Interviewer: The target is restriction endonuclease subunit S from Helicobacter pylori, possibly one domain of it: MDALTTPLNWQRVRLGDICEIVKGQQINKISLNNTDKYPVINGGIDFLGYTNKFNVSKNTIAISEGGTCGYVRFMTSNFWSGGHNYSLQKISNKVNNLCLYHILKSYEKDIMKLGVGSGLKNIQLKALKDFEIPLPPLNEQIAIANILSDLDHYLYTLDALILKKESVKKA

The starting binder is a nanobody: QVQLQESGGGLVQAGGSLRLSCAASGNIRSILHSGWYRQAPGKEREFVAGILSGLIAYADSVKGRFTISRDNAKNTVYLQMNSLKPEDTAVYYCAAVDKKPMREYWGQGTQVTVSS

Folding the sequences together gives this model.
Amino acid sequence: MDALTTPLNWQRVRLGDICEIVKGQQINKISLNNTDKYPVINGGIDFLGYTNKFNVSKNTIAISEGGTCGYVRFMTSNFWSGGHNYSLQKISNKVNNLCLYHILKSYEKDIMKLGVGSGLKNIQLKALKDFEIPLPPLNEQIAIANILSDLDHYLYTLDALILKKESVKKA
Amino acid sequence: QVQLQESGGGLVQAGGSLRLSCAASGNIRSILHSGWYRQAPGKEREFVAGILSGLIAYADSVKGRFTISRDNAKNTVYLQMNSLKPEDTAVYYCAAVDKKPMREYWGQGTQVTVSS
């Protein structure tokens, strides 16, 4: 009876069981520019460019499939997910998306180790689906989300942190 | 293996303060989550405060009065409890969630009693 009212333990979950992991679609690099609205994410840390169309909505976790494979980011704008990128869509209603991002970011080095291949590494979809994480009880996720949802400033700060990390790795 | 030991509990008058400590043996750098939970007699264990991957969250009942912090050099997590109320009377437990291997650890608890 009390299981519904007492979140007692963190649960081990497979990533593929709490969301749909969707590989992006290749886009012609020649069609990209610096003046259009939506960033294009592929396998690298840097945006490939900008375009006037998107295939993934804002507030979506993306994980690079190739390039800097396993790089975990949170996109605060609509974007084009390219052929070497995964996006985490249809997040379970028992999971807060921002909490999930921070858990996955803490596991980023382990996610990067999923990459296979000599030289150029790629993460297979099945490997990412089977990746296990500890998930807190929903009430703890909500406590985290309440802090985060109070602030447009958090989303702005997260964007600035992502840009700073991307420029540091570029150097 | 991570082992957790709470300390700093005791008897305090309402309005007073206590600082709880949770000393971890082992490598705290692998810890995803450190948290404080409490259980009053006849009640279910409830979340008090936690640090998850650097993010700090509090239960509504303690927000503004309690502060969680971590000293990595001492492998110790603290709960500073100010403006204590009789309703804060409980056994306080620290807990940790290890990233790899994925495991939960709990301390044995420390009693906090707030008298009016």

Where do they meet?

Designer: The site spans the target's loop around Trp10, strand residues around Pro134, and helical stretches around His102 and Ile144. Numbering is sequential along each chain, rather than by an antibody scheme. All structures and binding changes here are computed, not measured.

Interviewer: The first step changes binder Leu52 and Ala57, both in CDR2, to Lys. Leu52 rests on target Trp10, Pro136 and Ile144, and Ala57 on Ala143 and Ile144. Is predicted binding stronger, weaker or unchanged?

Designer: Weaker, so the starting design stays. The binder docks differently, with Lys52 pairing with target Asp152 and Lys57 hydrogen-bonding to the Asp150 backbone. The original nonpolar patch probably accommodates charge poorly.

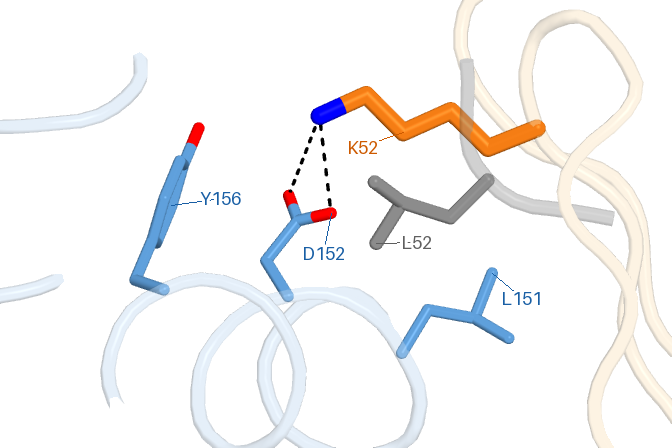
Leu52 to Lys near target Leu151, Asp152 and Tyr156, with the old side chain overlaid in gray, the new one orange and target residues blue. Each close-up shows one of several predicted models, with close polar atoms joined by dashes; some don't hold up in repeat predictions, and the text doesn't count them.

Interviewer: Binder Val97, in CDR3, sits against target Trp10 and Pro134. Would you label Val97 to Leu beneficial, detrimental or neutral?

Designer: Beneficial in the prediction, making this the running best. Leucine keeps both partners and may fill the space between them better. Binder His33 also gains a hydrogen bond to target Glu140, and the Leu52 backbone gains one to target His102.

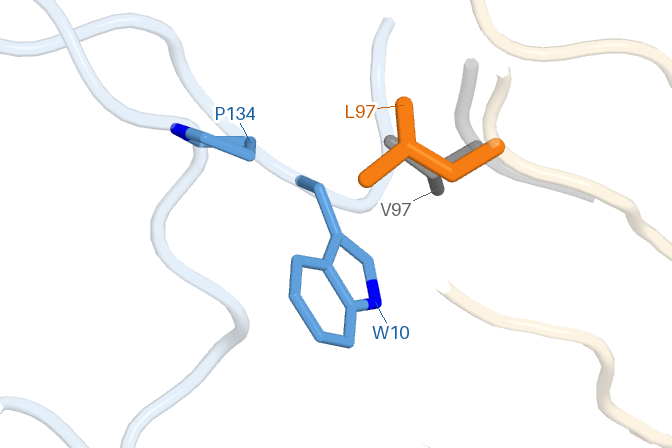
Val97 to Leu beside target Trp10 and Pro134.

Interviewer: In CDR2, Ser53 touches target His102 and hydrogen-bonds to Ser106, while Leu55 lies against target His102 and Leu148. Might Ser53 to Gly with Leu55 to Met bind more poorly?

Designer: Yes, poorer binding is expected. Methionine keeps leucine's partners, but glycine has no hydroxyl and only grazes target Ser106. Both hydrogen bonds gained in the previous step disappear too. Either edit could be responsible.

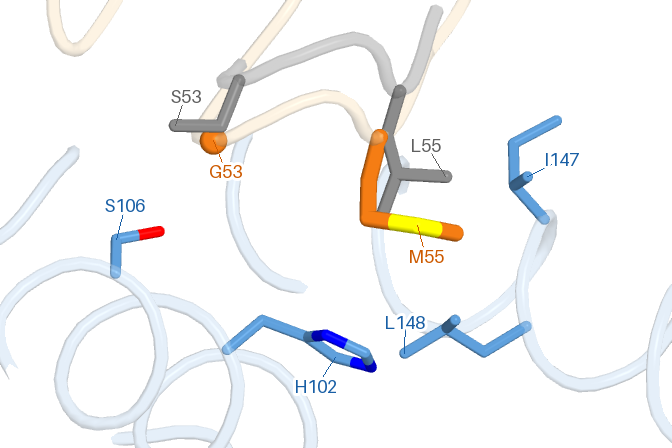
Ser53 to Gly and Leu55 to Met near target His102, Ser106 and Leu148.

Interviewer: To decide what to keep, should Leu55 to Met alone, at that same contact, bind worse than the running best?

Designer: Yes, it is predicted to be worse, so leucine stays. Methionine still reaches target His102 and Leu148, but binder Leu52 loses its hold on His102. Branched leucine may brace this loop better than flexible methionine.

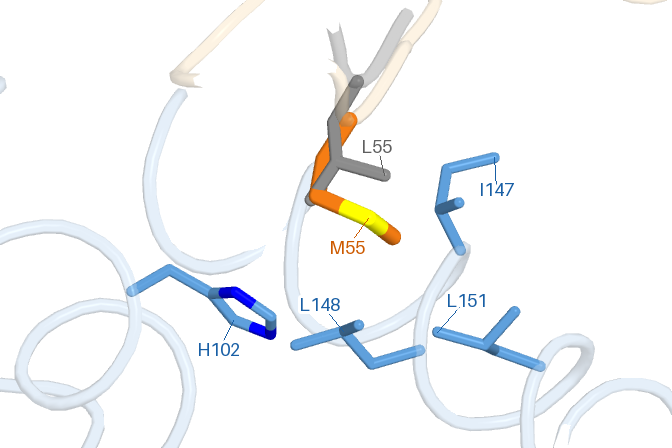
Leu55 to Met among target His102, Ile147, Leu148 and Leu151.

Interviewer: Next come His33 to Arg, in CDR1, and Leu52 to His. Both old residues touch target Trp10; the histidine also bonds to Glu140, and the leucine meets His102 and Ile144. Is this a gain in binding?

Designer: No, a large loss is predicted. The binder cannot be placed reliably, so its new contacts are unknown. Added charge and polarity beside target Trp10 may be costly to bury.

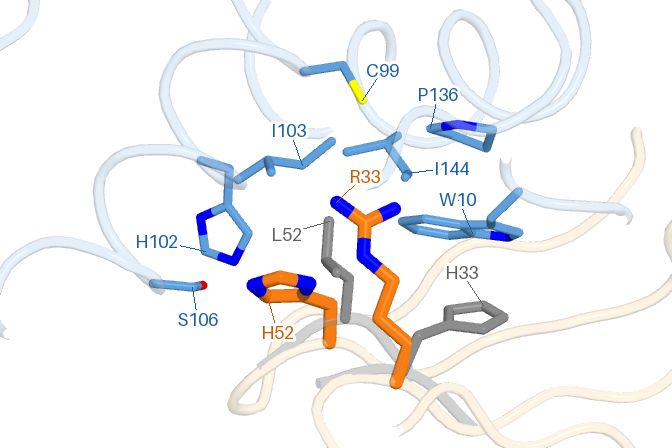
His33 to Arg and Leu52 to His, overlaid on the earlier pose near target Trp10, His102 and Ile144.

Interviewer: Binder Ile56 skims target Ile147, while Glu104, in CDR3, touches target Leu8 and Asn9 and bonds to the latter's backbone. With Ile56 to Pro and Glu104 to Gln, is binding stronger, weaker or unchanged?

Designer: Stronger, as modelled, and both edits carry forward. Gln104 bonds to the target's Trp10 backbone, Pro56 remains peripheral, and binder His33 loses its bond to target Glu140. A neutral amide may suit the target's loop, or proline may stiffen CDR2; the effects are not separated.

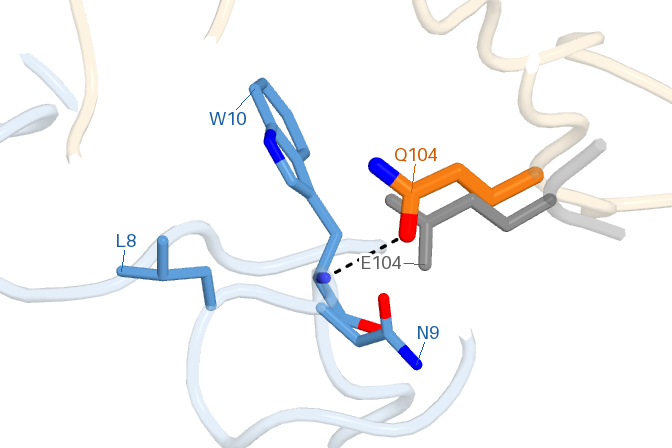
Glu104 to Gln beside target Leu8, Asn9 and Trp10.

Interviewer: Now take Ser53 to Thr, Pro56 to Thr, Ala57 to Ile and Gln104 to Asp. On the target, the serine meets His102 and Ser106, the proline skims Ile147, the alanine touches Ala143 and Ile144, and the glutamine bonds to Trp10. Beneficial, detrimental or neutral?

Designer: Strongly detrimental, by prediction. Thr53 and Thr56 keep their partners and Ile57 adds target Ile147, but Asp104 makes no lasting contact. Aspartate may be too short to reach the target's backbone, though any of these edits could contribute.

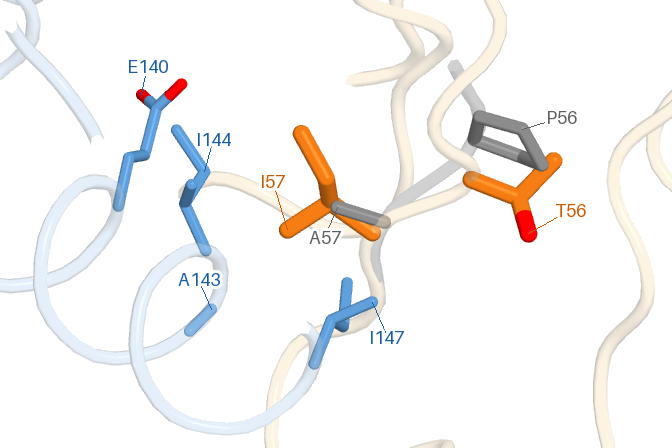
Ala57 to Ile and Pro56 to Thr near target Ala143, Ile144 and Ile147.

Interviewer: Consider Leu32 to Ala, Leu52 to Thr, Leu55 to Phe and Leu97 to Phe. Leu32, in CDR1, touches target Tyr107 and Pro134; the others cover target residues including Trp10, His102 and Leu148. Might this bind more poorly?

Designer: Yes, much poorer binding is expected, and no dependable pose emerges. Shrinking two leucines while enlarging two others plausibly leaves both gaps and clashes.

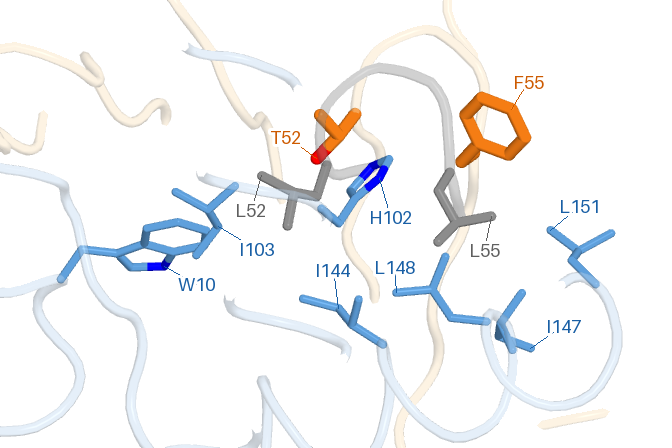
Leu55 to Phe and Leu52 to Thr, overlaid on the earlier pose near target Trp10, His102 and Leu148.

Interviewer: Gln104 to Trp replaces the binder residue bonded to the target's Trp10 backbone. Should it bind worse than the running best?

Designer: Yes, far worse in the prediction. Tryptophan leans on target Trp10 without that bond, and binder Leu52, Ser53 and Leu55 each lose an interaction. Its bulk probably disturbs how the whole binder sits.

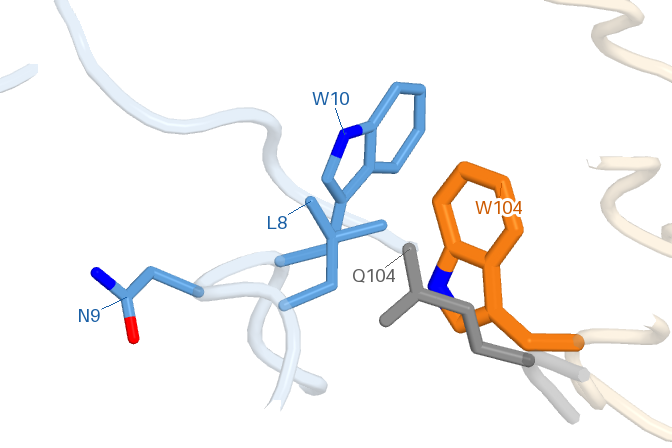
Gln104 to Trp beside target Leu8, Asn9 and Trp10.

Interviewer: Binder His33 touches target Trp10, and Ser53 meets target His102 and Ser106. Does His33 to Tyr with Ser53 to Asp count as a gain?

Designer: No, it loses predicted binding. Tyr33 keeps target Trp10 and adds a hydrogen bond to Glu140, while Asp53 bonds to target Ser106 but leaves His102. Partly burying aspartate's charge could be the cost, but the contacts do not settle it.

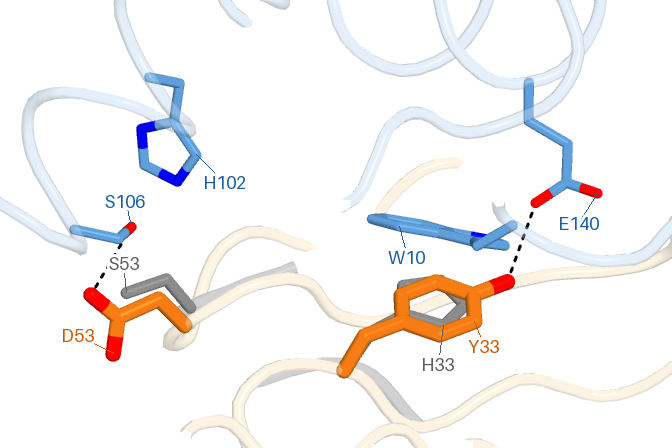
His33 to Tyr and Ser53 to Asp near target Trp10, His102, Ser106 and Glu140.

Interviewer: Leu32 to Asn changes the contact with target Tyr107 and Pro134, and Gln104 to Leu the one with the target's Trp10 backbone. Together, stronger, weaker or unchanged?

Designer: Much weaker, as computed. In a different pose, Asn32 has no stable partner and Leu104 lands on target Ala143, Ile144 and Ile147. Reversing the polarity at both positions may remove what held the original orientation.

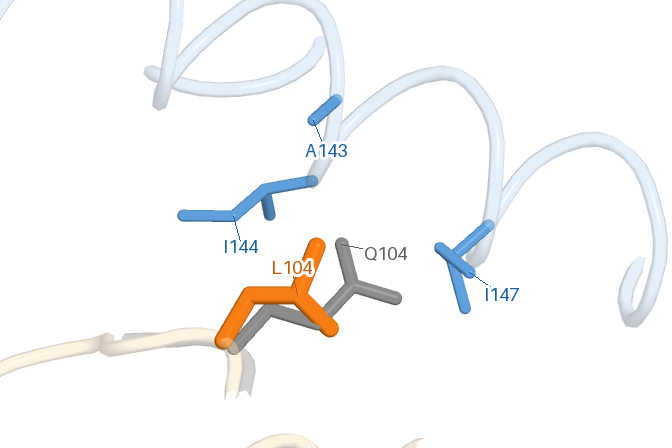
Gln104 to Leu, with the old binder overlaid, near target Ala143, Ile144 and Ile147.

Interviewer: Binder Leu55 nestles against target His102, Ile147 and Leu148. Which label fits Leu55 to Glu: beneficial, detrimental or neutral?

Designer: Detrimental, with a large predicted loss. The pose shifts and glutamate finds no consistent contact. This mostly hydrophobic patch probably cannot repay the cost of stripping water from a carboxylate.

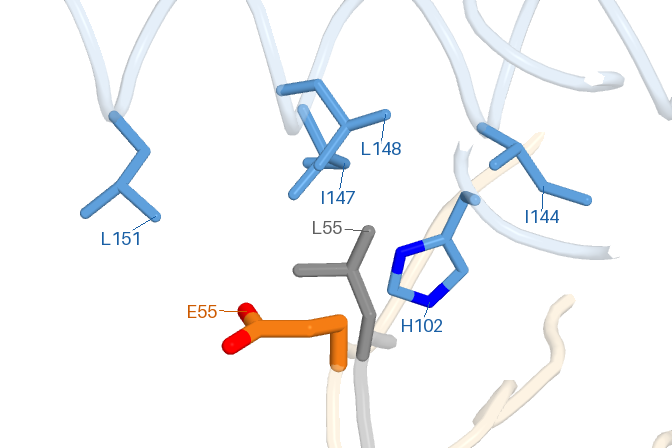
Leu55 to Glu near target His102, Ile147 and Leu148.

Interviewer: This step combines His33 to Tyr, Ala57 to Phe, and CDR3's Pro101 to Thr and Met102 to Ile. On the target, the histidine touches Trp10, the alanine Ala143 and Ile144, and the methionine Arg12, Ile133 and Pro134; the proline has no regular partner. Might binding be poorer?

Designer: No, it is predicted to bind better, and all four edits join the running best. Tyr33 adds target Leu8 and a hydrogen bond to Glu140, which Phe57 also reaches. The backbone bond to target Arg12 passes to Thr101, and Ile102 adds target Glu132. Fuller packing may outweigh the lost salt bridge from binder Lys100 to target Asp110, but no single edit can take the credit.

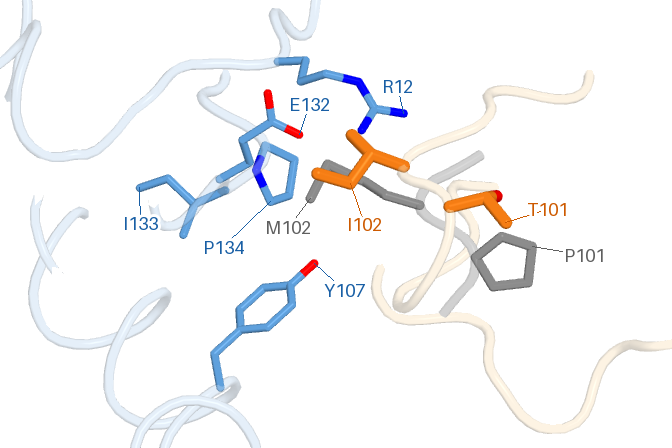
Met102 to Ile and Pro101 to Thr near target Arg12, Glu132, Ile133 and Pro134.

Interviewer: Binder Tyr33 and Leu97 both cover target Leu8 and Trp10, and also meet Glu140 and Pro134, respectively. Is Tyr33 to Arg with Leu97 to Lys a gain?

Designer: No, predicted binding falls sharply, with no trustworthy pose to inspect. Two positive charges probably sit badly against this nonpolar cluster, even with target Glu140 nearby.

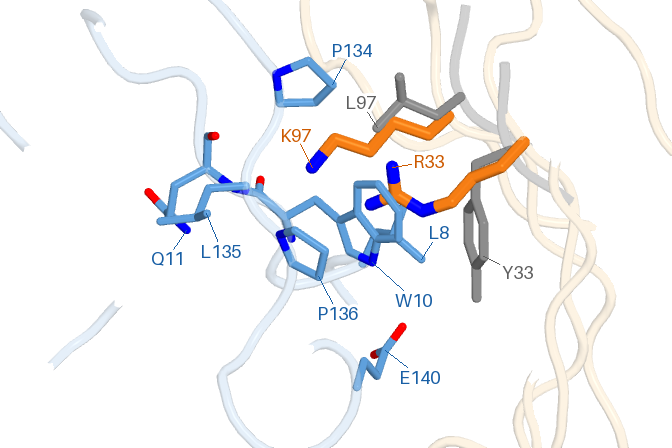
Tyr33 to Arg and Leu97 to Lys, overlaid on the earlier pose near target Trp10, Pro134 and Glu140.

Interviewer: Next are Tyr33 to Ser, Leu55 to Tyr, Phe57 to Met and Tyr58 to Phe. Tyr33 meets target Leu8, Trp10 and Glu140, Leu55 and Phe57 lie on the target's helices, and Tyr58 brushes target Ala143. Stronger, weaker or unchanged?

Designer: Weaker in the model. Ser33 keeps only target Trp10, Tyr55 trades target Ile147 for Leu151, Met57 loses target Glu140, and Phe58 stays marginal. Thinner coverage of target Leu8 and Glu140 may explain it.

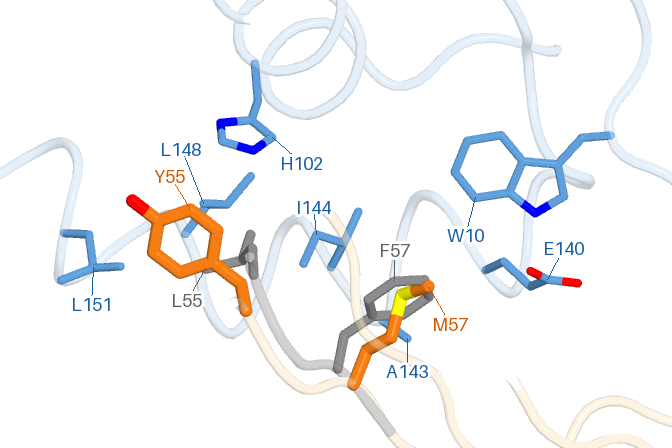
Leu55 to Tyr and Phe57 to Met near target His102, Glu140, Ile144 and Leu151.

Interviewer: Binder Leu52 touches target Trp10 and His102, and Leu55 touches target His102, Ile147 and Leu148. Is Leu52 to Phe with Leu55 to Val beneficial, detrimental or neutral?

Designer: About neutral by prediction, so both leucines stay. Phe52 adds target Ile103 and Ile144, but both positions give up an interaction with His102, and binder Ser53 loses its hydrogen bond. Gains and losses may cancel.

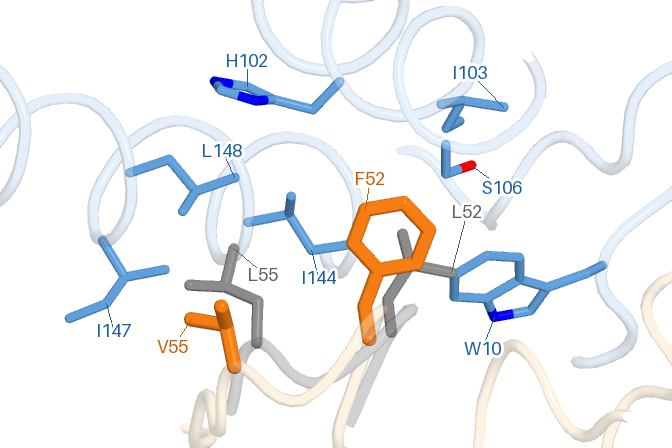
Leu52 to Phe and Leu55 to Val near target Trp10, His102, Ile103 and Ile147.

Interviewer: Binder Leu32 rests on target Tyr107 and Pro134. Might Leu32 to Ile bind more poorly?

Designer: No, similar binding is expected, and the running best stands. Isoleucine keeps only target Tyr107, which suggests that a similarly sized hydrophobic side chain is enough here.

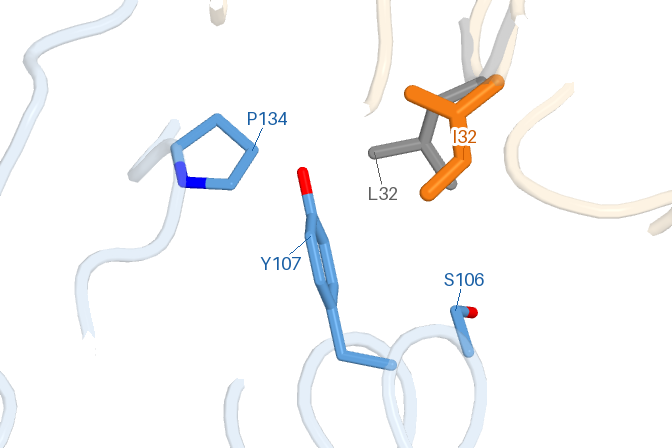
Leu32 to Ile beside target Ser106, Tyr107 and Pro134.

Interviewer: Starting from those same leucine contacts, should Leu32 to Trp bind worse than the running best?

Designer: Yes, it is modelled as worse. Tryptophan adds target Trp10, Ile103 and Ser106, even hydrogen-bonding to the serine, but binder Ser53 loses its own bond there. The large ring may crowd the site despite touching more of it.

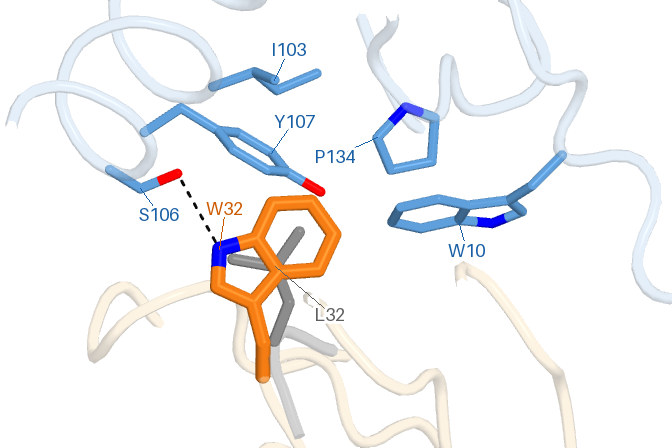
Leu32 to Trp among target Trp10, Ile103, Ser106, Tyr107 and Pro134.

Interviewer: Which design is best overall?

Designer: The one carrying His33 to Tyr, Ile56 to Pro, Ala57 to Phe, Val97 to Leu, Pro101 to Thr, Met102 to Ile and Glu104 to Gln. Its interface is confidently modelled, and it is predicted to bind far better than the start: QVQLQESGGGLVQAGGSLRLSCAASGNIRSILYSGWYRQAPGKEREFVAGILSGLPFYADSVKGRFTISRDNAKNTVYLQMNSLKPEDTAVYYCAALDKKTIRQYWGQGTQVTVSS

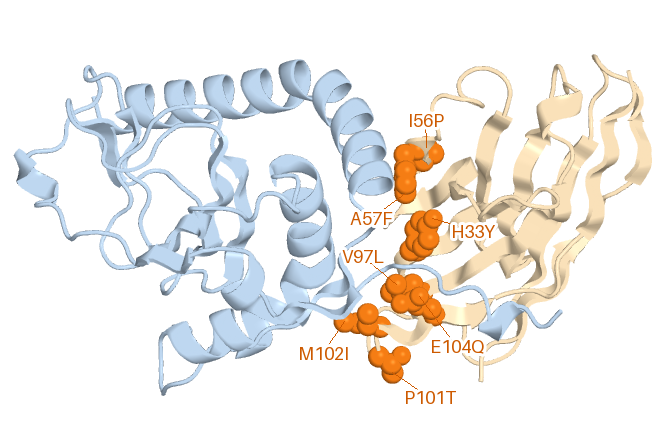
The final complex, with the target pale blue, the binder pale orange and side chains that differ from the start as orange spheres.

Interviewer: What does this target want from a binder?

Designer: The predictions favor a hydrophobic core of well-fitted side chains. Single edits support Leu97 against target Trp10 and Pro134, Leu55 against target His102, Ile147 and Leu148, and Leu or Ile at binder position 32 against target Tyr107. Binder Leu52 spans target Trp10 and His102. Aromatic Tyr33 and Phe57 near target Glu140, and Thr101 and Ile102 along the target's strands, are favored as a group.

Around that core, the predictions favor polar groups that reach a partner: binder Gln104 to the target's Leu8 and Trp10 backbone, and binder Ser53 to target Ser106. Binder Tyr37, Lys99 and Trp106 also form hydrogen bonds, though no edit tests them. The predictions argue against charge on the nonpolar patches, against tryptophan at binder positions 32 and 104, and against assuming that more contact means better binding.